The target is the molybdopterin synthase catalytic subunit.

Target sequence: MAEKDPTDLVELTHDKLSVEAVSELVTCPSCGAISIFIGTTRDSFEEKKVVQLEYEAYVPMAQSELKKIYADIRARWPTIRHICVHHRLGVVPVTDASVIIGISSPHRRDSLEAVQYCIDKLKATVPIWKKVYEEESCWKENMECQWTGQS

Starting minibinder: GLREKLRIARRWAQMARDHIAELKRRLPRAKGGGEARRLRAALREAQAWLRKFERRVRMLERMIAQ

The predicted pose of the binder on its target:
């Protein structure tokens, strides 16, 4: 039985994310560890109550940037087998997952460190646009819009 | 803060400019009408996203200048 070649997986989708799906995609017989990060919508942002987040992305550019992060990860942790990022687009209500990262490695240290690196770099470099919707008024979250409350 | 948001928005705008430049290099080398149509569509989408990022940059610059 041939072991699958290392894979670099990216999915940007409007569908609800599945931890099980990501876990299955990174499962590998030679790996004793899968490390998972789930980013969820919290009910607060900058001390304001949040009801939901909305994500947009220019998908080709976001995918390209994620693949660059994967190359960095593989250079730093050569033992990594599979890397998978699923990111939700559109509305993500409080408690729903906006991102799931799964990374497999023979032993736990590399995949744990790689997952932390991945989410930190994703938030810092990948052009996924986030809009925050507050409880009182969602129109205030579009500060670039003309209805910012000049009454 | 606002300065960090501005740095990010400027970086995204620059990434979009780089992508547009790549698409413009590929377009005259398209291997057929189908590829040319796909590249033109991709270029229009990238330019629309660049405009979004540039508007955000200008908005953030105004907010900081206040």
């Amino acid at each position: 039985m041939a072991e699958k070649d290392p894979t670099d997986l990216v999915e940007l989708t409007h569908d609800k994310l599945s931890v099980e799906a990501v876990s299955e995609l990174v499962t590998c017989p030679s790996c004793g560890a899968i490390s998972i990060f789930i980013g969820t919508t919290r009910d607060s942002f900058e001390e304001k109550k949040v009801v939901q987040l909305e994500y947009e992305a220019y998908v080709p550019m976001a995918q390209s940037e994620l693949k660059k992060i994967y190359a960095d990860i593989r250079a730093r942790w050569p033992t990594i087998r599979h890397i998978c990022v699923h990111h939700r687009l559109g509305v993500v209500p409080v408690t729903d997952a906006s991102v799931i990262i799964g990374i497999s490695s023979p032993h736990r240290r590399d995949s744990l460190e790689a997952v932390q690196y991945c989410i930190d770099k994703l938030k810092a470099t990948v052009p996924i646009w986030k809009k925050v919707y507050e409880e009182e008024s969602c129109w205030k979250e579009n500060m670039e819009c003309q209805w910012t409350g000049q009454s | 803060g606002l300065r960090e948001k501005l740095r990010i928005a400027r970086r995204w705008a620059q990434m979009a400019r780089d992508h547009i430049a790549e698409l413009k290099r590929r377009l005259p080398r398209a291997k057929g009408g189908g590829e040319a149509r796909r590249l033109r569509a991709a270029l229009r989408e990238a330019q629309a996203w660049l405009r979004k990022f540039e508007r955000r940059v200008r908005m953030l610059e105004r907010m900081i200048a206040q």

All structures and binding changes described here are computed predictions, not experimental observations.

What happens with I8->V, at a position on the binder's first helix that has no steady contact with the target? Predicted affinity is about the same, and the starting design remains the parent, the design on which the next trial builds. Valine only grazes target A124 and T125, so there is probably little at stake in this swap.

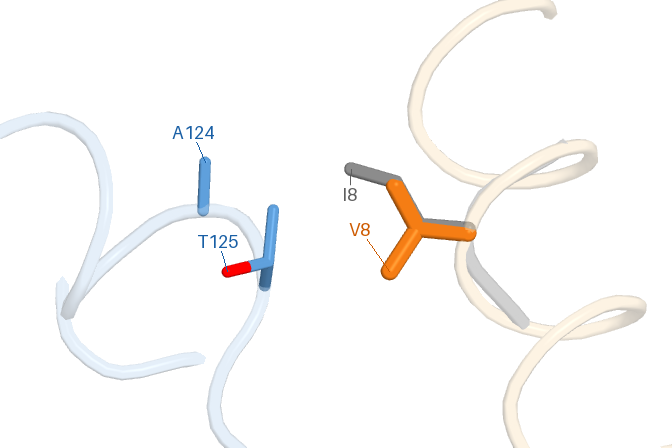
I8->V near target A124 and T125, with the old binder laid onto the new pose, the old side chain gray, the new one orange and target residues blue. Each close-up shows one of several predicted models, with close polar atoms joined by dashes; the text goes by what most predictions agree on, which may be fewer bonds.

How does R11->H + H19->D fare, given that on the first helix R11 hydrogen-bonds to the backbone of target A124 and H19 rests against target Y58? It is predicted to bind far better and becomes the parent. H11 hydrogen-bonds to target E65, while D19 keeps the contact with Y58 and adds a hydrogen bond. The pose shifts, bringing binder I8, W12 and F53 against target T125, M61 and Y58, respectively. The new bonds may favor a snugger fit, though neither swap can be credited alone.

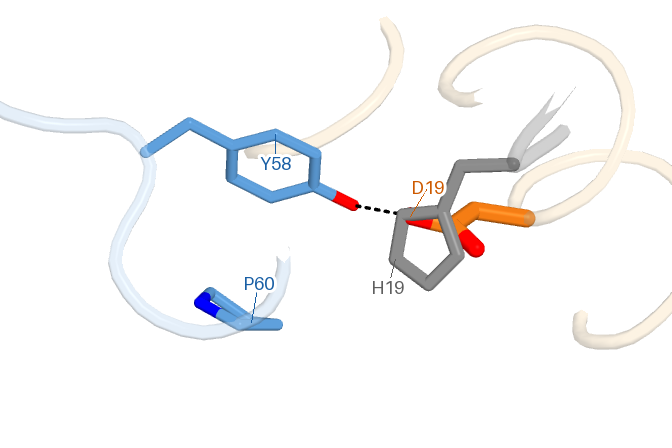
H19->D beside target Y58 and P60.

What about H11->K + W49->V, which replaces the partner of target E65 and a second-helix tryptophan lying across target E56, A57, Y58 and W129? The pair comes out far behind in the prediction and is dropped. In a shifted pose, K11 touches target T125 instead of E65, V49 reaches only Y58, and the packing just gained by binder I8, W12 and F53 disappears. Valine is probably too small for this surface, but the lysine may also contribute.

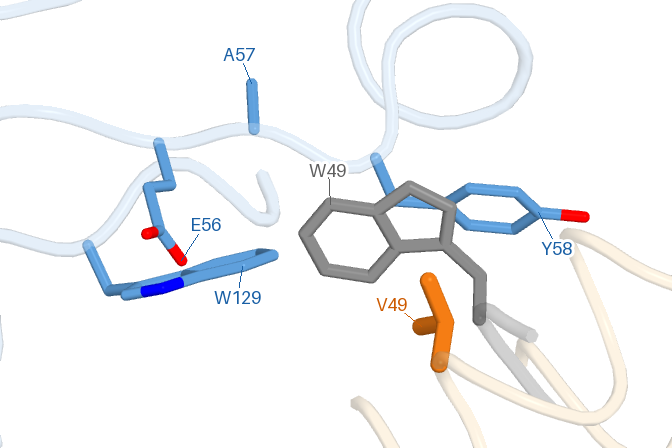
W49->V with target E56, A57, Y58 and W129.

What does M15->G do, where the first-helix methionine leans on target M61 and E65? The modelled interface improves, and the swap is carried forward. Glycine scarcely reaches M61, and binder F53 also loses touch with that residue. The contacts do not explain the gain; perhaps methionine crowds a spot where the helix runs close to the target.

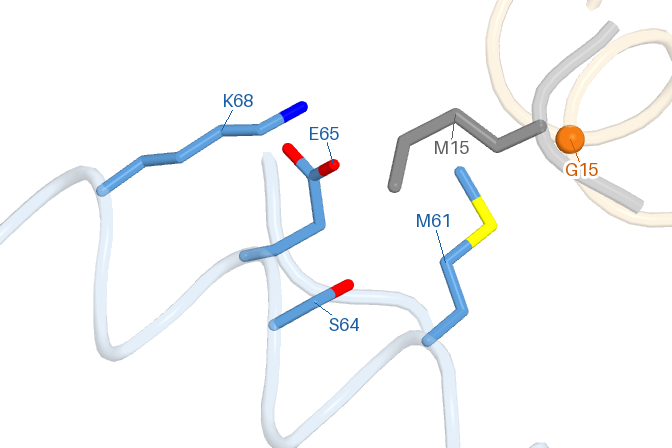
M15->G facing target M61, S64, E65 and K68.

And H11->L + W12->I, when H11 bonds to target E65 and its neighbor W12 nestles among target M61, T125, V126, P127 and W129, hydrogen-bonding to the T125 backbone? Predicted affinity is much lower, so the parent stays. No reliable bound arrangement emerges. Neither new side chain can form a hydrogen bond, and isoleucine lacks tryptophan's broad ring, either of which could matter.

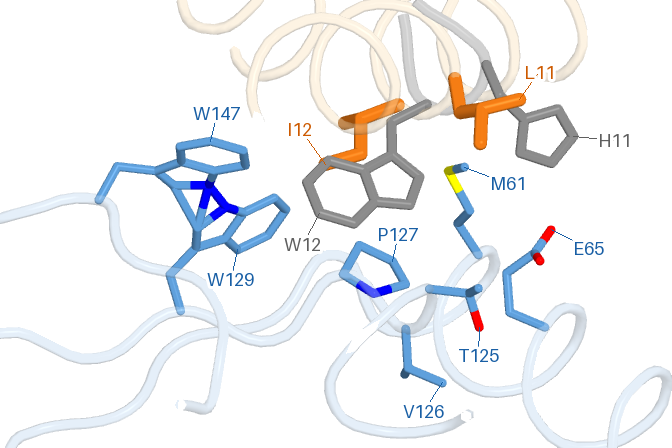
H11->L + W12->I with target M61, E65, T125, V126, P127 and W129.

Where does G15->P + D19->L lead, with G15 just brushing target M61 and D19 hydrogen-bonded to target Y58? This variant is predicted to bind far worse and is set aside. Its placement is too uncertain to read contacts from. Proline may distort the first helix, and leucine cannot supply aspartate's hydrogen bond.

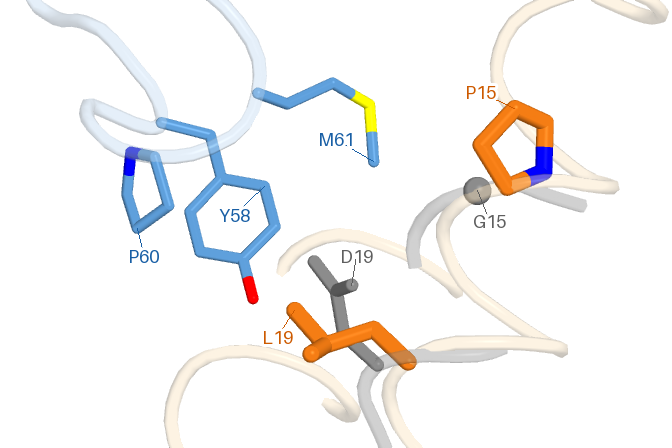
G15->P + D19->L near target Y58, P60 and M61.

How does W49->Y compare, changing the ring that covers target E56, A57, Y58 and W129? It comes out behind the parent in the prediction. Tyrosine hydrogen-bonds to E56 and the A57 backbone and still lies against A57, Y58 and W129, but binder F53 loses target P127 and binder R56 loses target W129. The larger tryptophan seems to support the surrounding packing in a way that added hydrogen bonds do not replace.

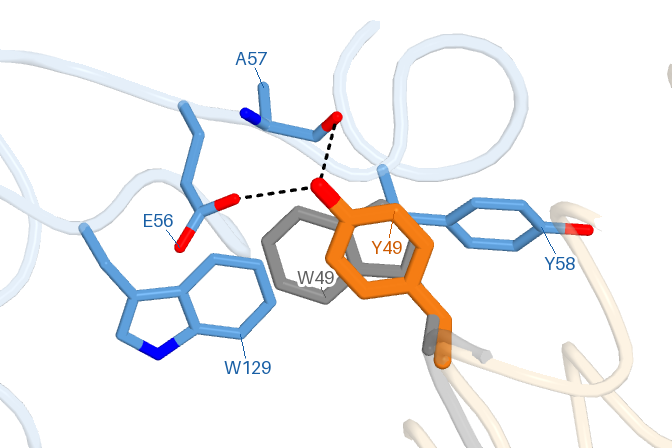
W49->Y among target E56, A57, Y58 and W129.

What follows from K52->L, where the second-helix lysine forms a salt bridge with target E56 and lies along target W129? The modelled interface deteriorates, and lysine is retained. Leucine preserves the contact with W129 but has no charge to pair with E56, which is the likely cost.

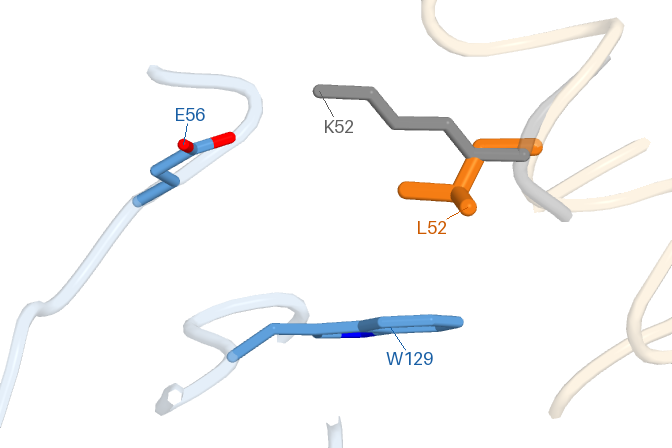
K52->L beside target E56 and W129.

What is the effect of W12->E, at the tryptophan that touches target M61, T125, V126, P127 and W129? Predicted affinity is far lower, and the swap is discarded. Glutamate reaches only M61 and P127, and the hydrogen bond to the T125 backbone is gone. A smaller, charged side chain probably suits this largely nonpolar patch poorly.

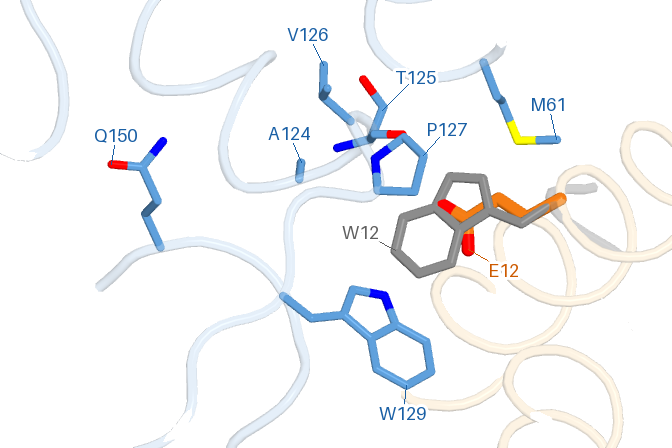
W12->E with target M61, A124, T125, V126, P127 and W129.

How does the second helix take A46->L + R56->Y, where A46 sits against target Y58 and R56 against target W129? The design is predicted to bind much worse, leaving the parent in place. Both new residues keep those partners, yet binder D19 and F53 lose Y58, with F53 now touching target M61. The bulkier leucine may push its neighbors off Y58, although the trial does not separate the swaps.

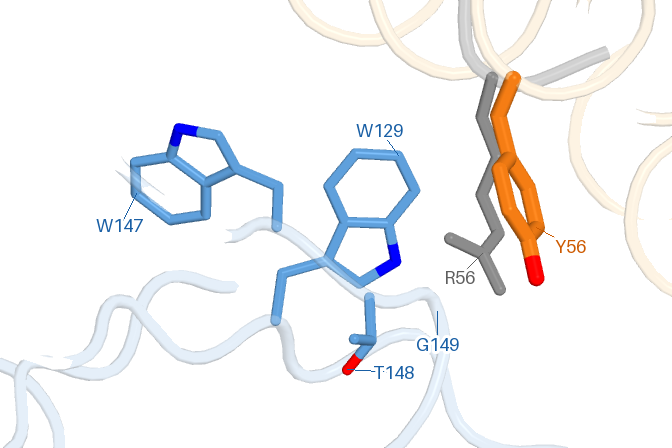
R56->Y near target W129, W147, T148 and G149.

What comes of K5->E, a charge reversal on the first helix where the parent has no lasting target contact? The prediction is essentially level, and the parent keeps K5. Glutamate finds no steady partner either, which probably explains why the charge matters so little.

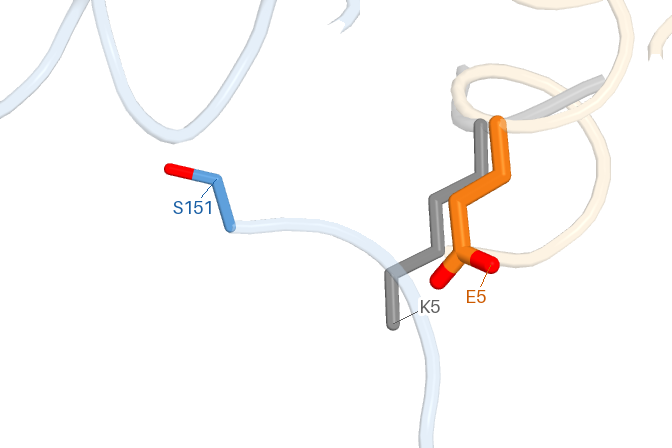
K5->E with target S151.

What about E45->D + A48->Y on the second helix, where E45 rests on target Y58 and A48 has no regular partner? This pair comes out ahead in the prediction and becomes the parent. D45 only skims Y58, while Y48 lies against target E56 and hydrogen-bonds to it. Binder W49 gains a hydrogen bond to the backbone of target A57, and binder W12 loses target M61. A better-seated W49 may underlie the gain, which could stem from either swap.

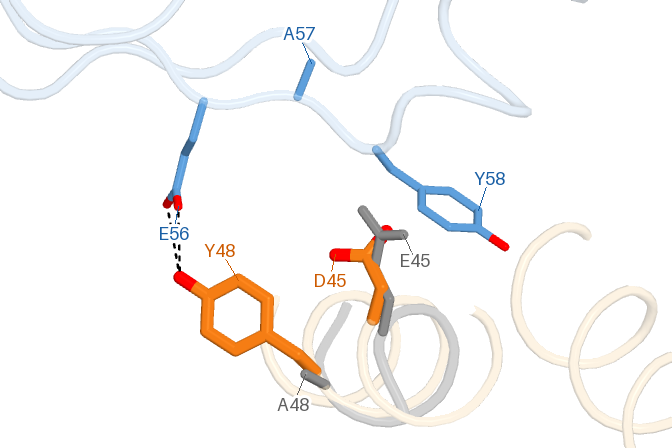
E45->D + A48->Y beside target E56, A57 and Y58.

What happens when Y48->R replaces the tyrosine now bonded to target E56? Predicted affinity hardly moves, and Y48 stays. Arginine makes no persistent contact, suggesting that the tyrosine's direct bond to E56 is dispensable.

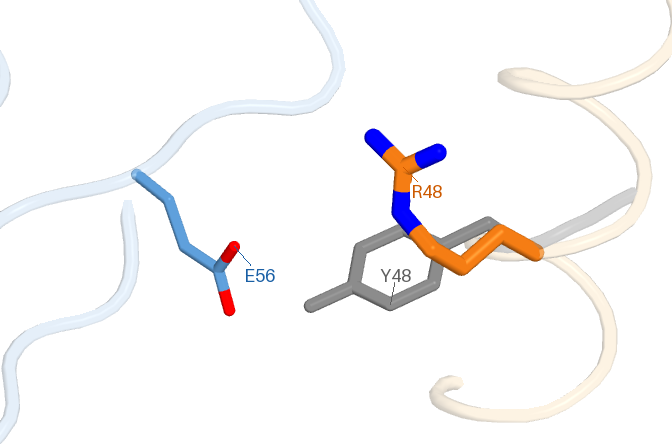
Y48->R next to target E56.

How does I8->Q + W12->T turn out, with I8 touching target T125 and W12 spanning target T125, V126, P127 and W129? The modelled interface deteriorates sharply, and neither swap is kept. Q8 still meets T125, but T12 reaches only target M61 and P127 and makes no bond to the T125 backbone. Loss of the tryptophan is the likelier cause, since replacing it alone with glutamate is also very costly in the prediction.

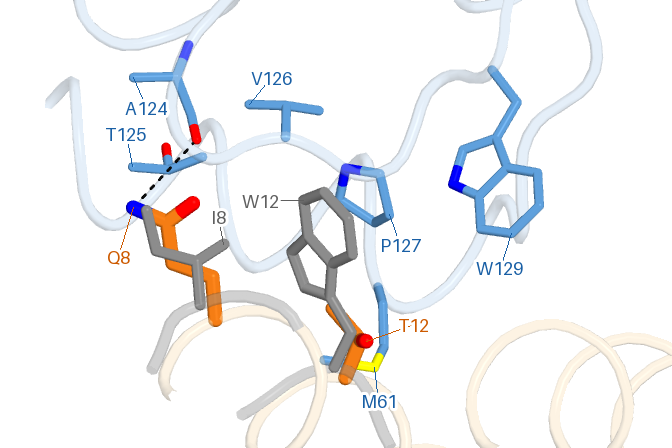
I8->Q + W12->T with target M61, A124, T125, V126, P127 and W129.

And K52->R, at the lysine that pairs with target E56 and flanks target W129? It is predicted to bind about as well as the parent, which is unchanged. Arginine keeps both the salt bridge and the packing. Taken with the leucine trial, this suggests that the position needs a long, positively charged side chain.

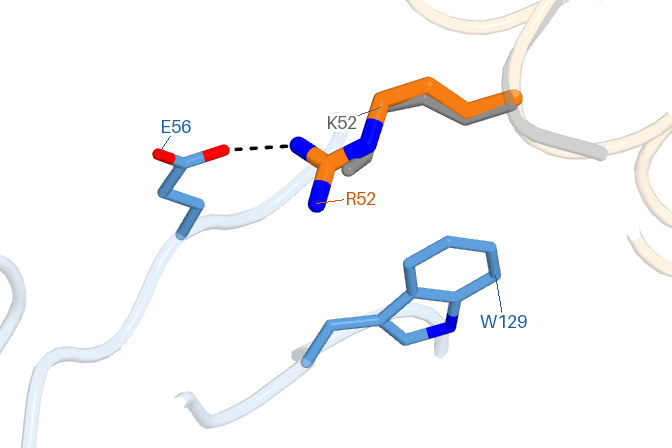
K52->R beside target E56 and W129.

What does W49->Y do in the present parent, where the tryptophan covers target E56, A57, Y58 and W129 and also bonds to the A57 backbone? Predicted affinity is again lower, so tryptophan remains. Tyrosine keeps all those contacts and adds a hydrogen bond to E56, but binder R56 once more loses W129. Ring size and shape appear to count for more than the extra bond.

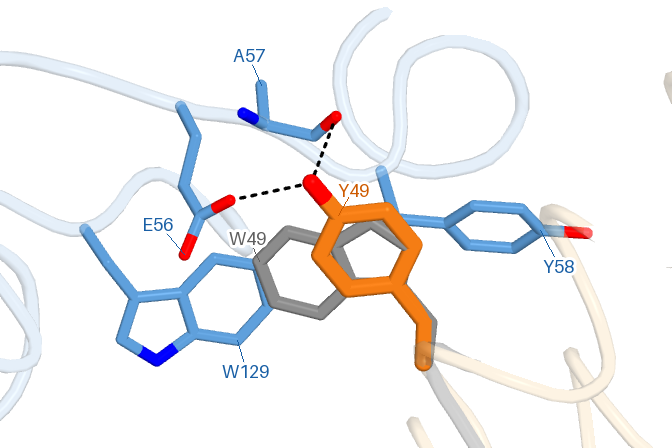
W49->Y among target E56, A57, Y58 and W129, with the old binder laid onto the new pose.

How does D19->L fare by itself, replacing the aspartate that touches and hydrogen-bonds to target Y58? It falls far behind in the prediction and is not adopted. Leucine still touches Y58 but cannot hydrogen-bond to it. Binder A46 loses Y58 and binder W49 loses its bond to target A57, while binder W12 and F53 pick up target M61. Aspartate's bond probably helps to position both helices around Y58.

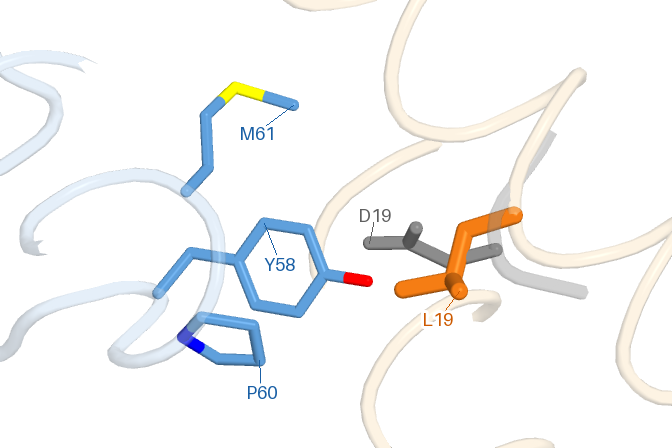
D19->L near target Y58, P60 and M61.

What results from A16->V + Y48->A, where first-helix A16 lightly brushes target Y58 and M61, and Y48 bonds to target E56? The variant is predicted to bind worse, and the parent stands. V16 presses against Y58, A48 has no steady contact, and binder W49 loses its bond to target A57 as binder W12 regains M61. Either added bulk at binder position 16 or lost bulk at 48 could be responsible.

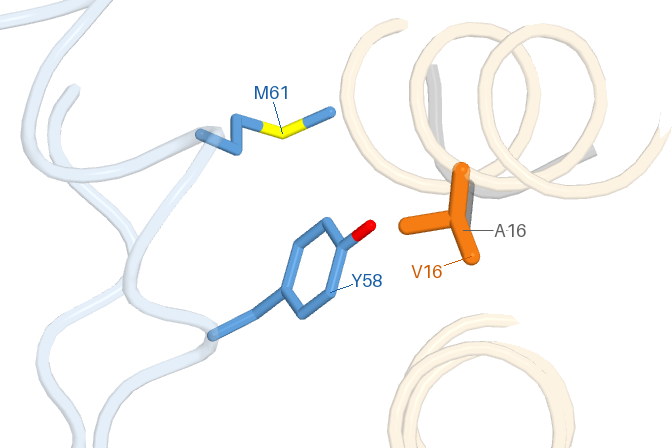
A16->V facing target Y58 and M61.

Which design ranks best overall? It carries R11->H + M15->G + H19->D + E45->D + A48->Y and is predicted to bind far better than the start, with a confidently modelled interface.

Its sequence: GLREKLRIARHWAQGARDDIAELKRRLPRAKGGGEARRLRAALRDAQYWLRKFERRVRMLERMIAQ

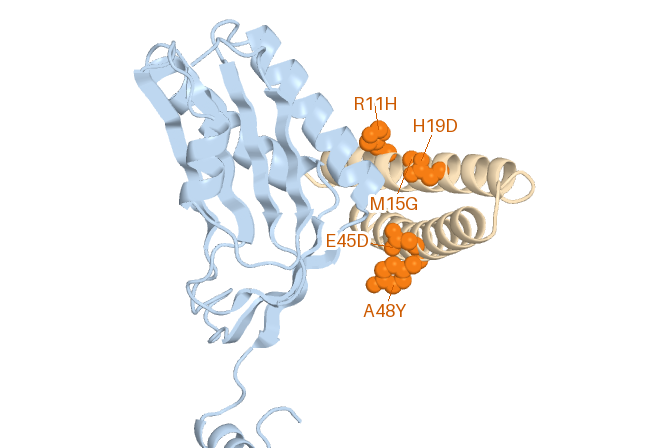
The whole final complex, with the target pale blue, the binder pale orange and the side chains that differ from the start as orange spheres.

What does this target want from a binder? The predictions favor tryptophan at binder position 12, against target T125, V126, P127 and W129, and at 49, across target E56, A57, Y58 and W129. They also favor aspartate at 19 to hydrogen-bond with target Y58, lysine or arginine at 52 to pair with target E56, and glycine over methionine at 15. Binder H11, D45 and Y48 belong to favorable pairs of swaps, so their separate worth is uncertain, and arginine serves about as well at 48. Binder F53 and R56 complete the packing around target W129, while positions 5 and 8 tolerate the single swaps tried.

The predictions argue against smaller side chains at binder positions 12 and 49, even tyrosine at 49, and against leucine in place of the charged residues at 19 and 52. Proline at 15 and extra bulk at 16 or 46, close to target Y58, also look best avoided, though that evidence comes only from paired swaps.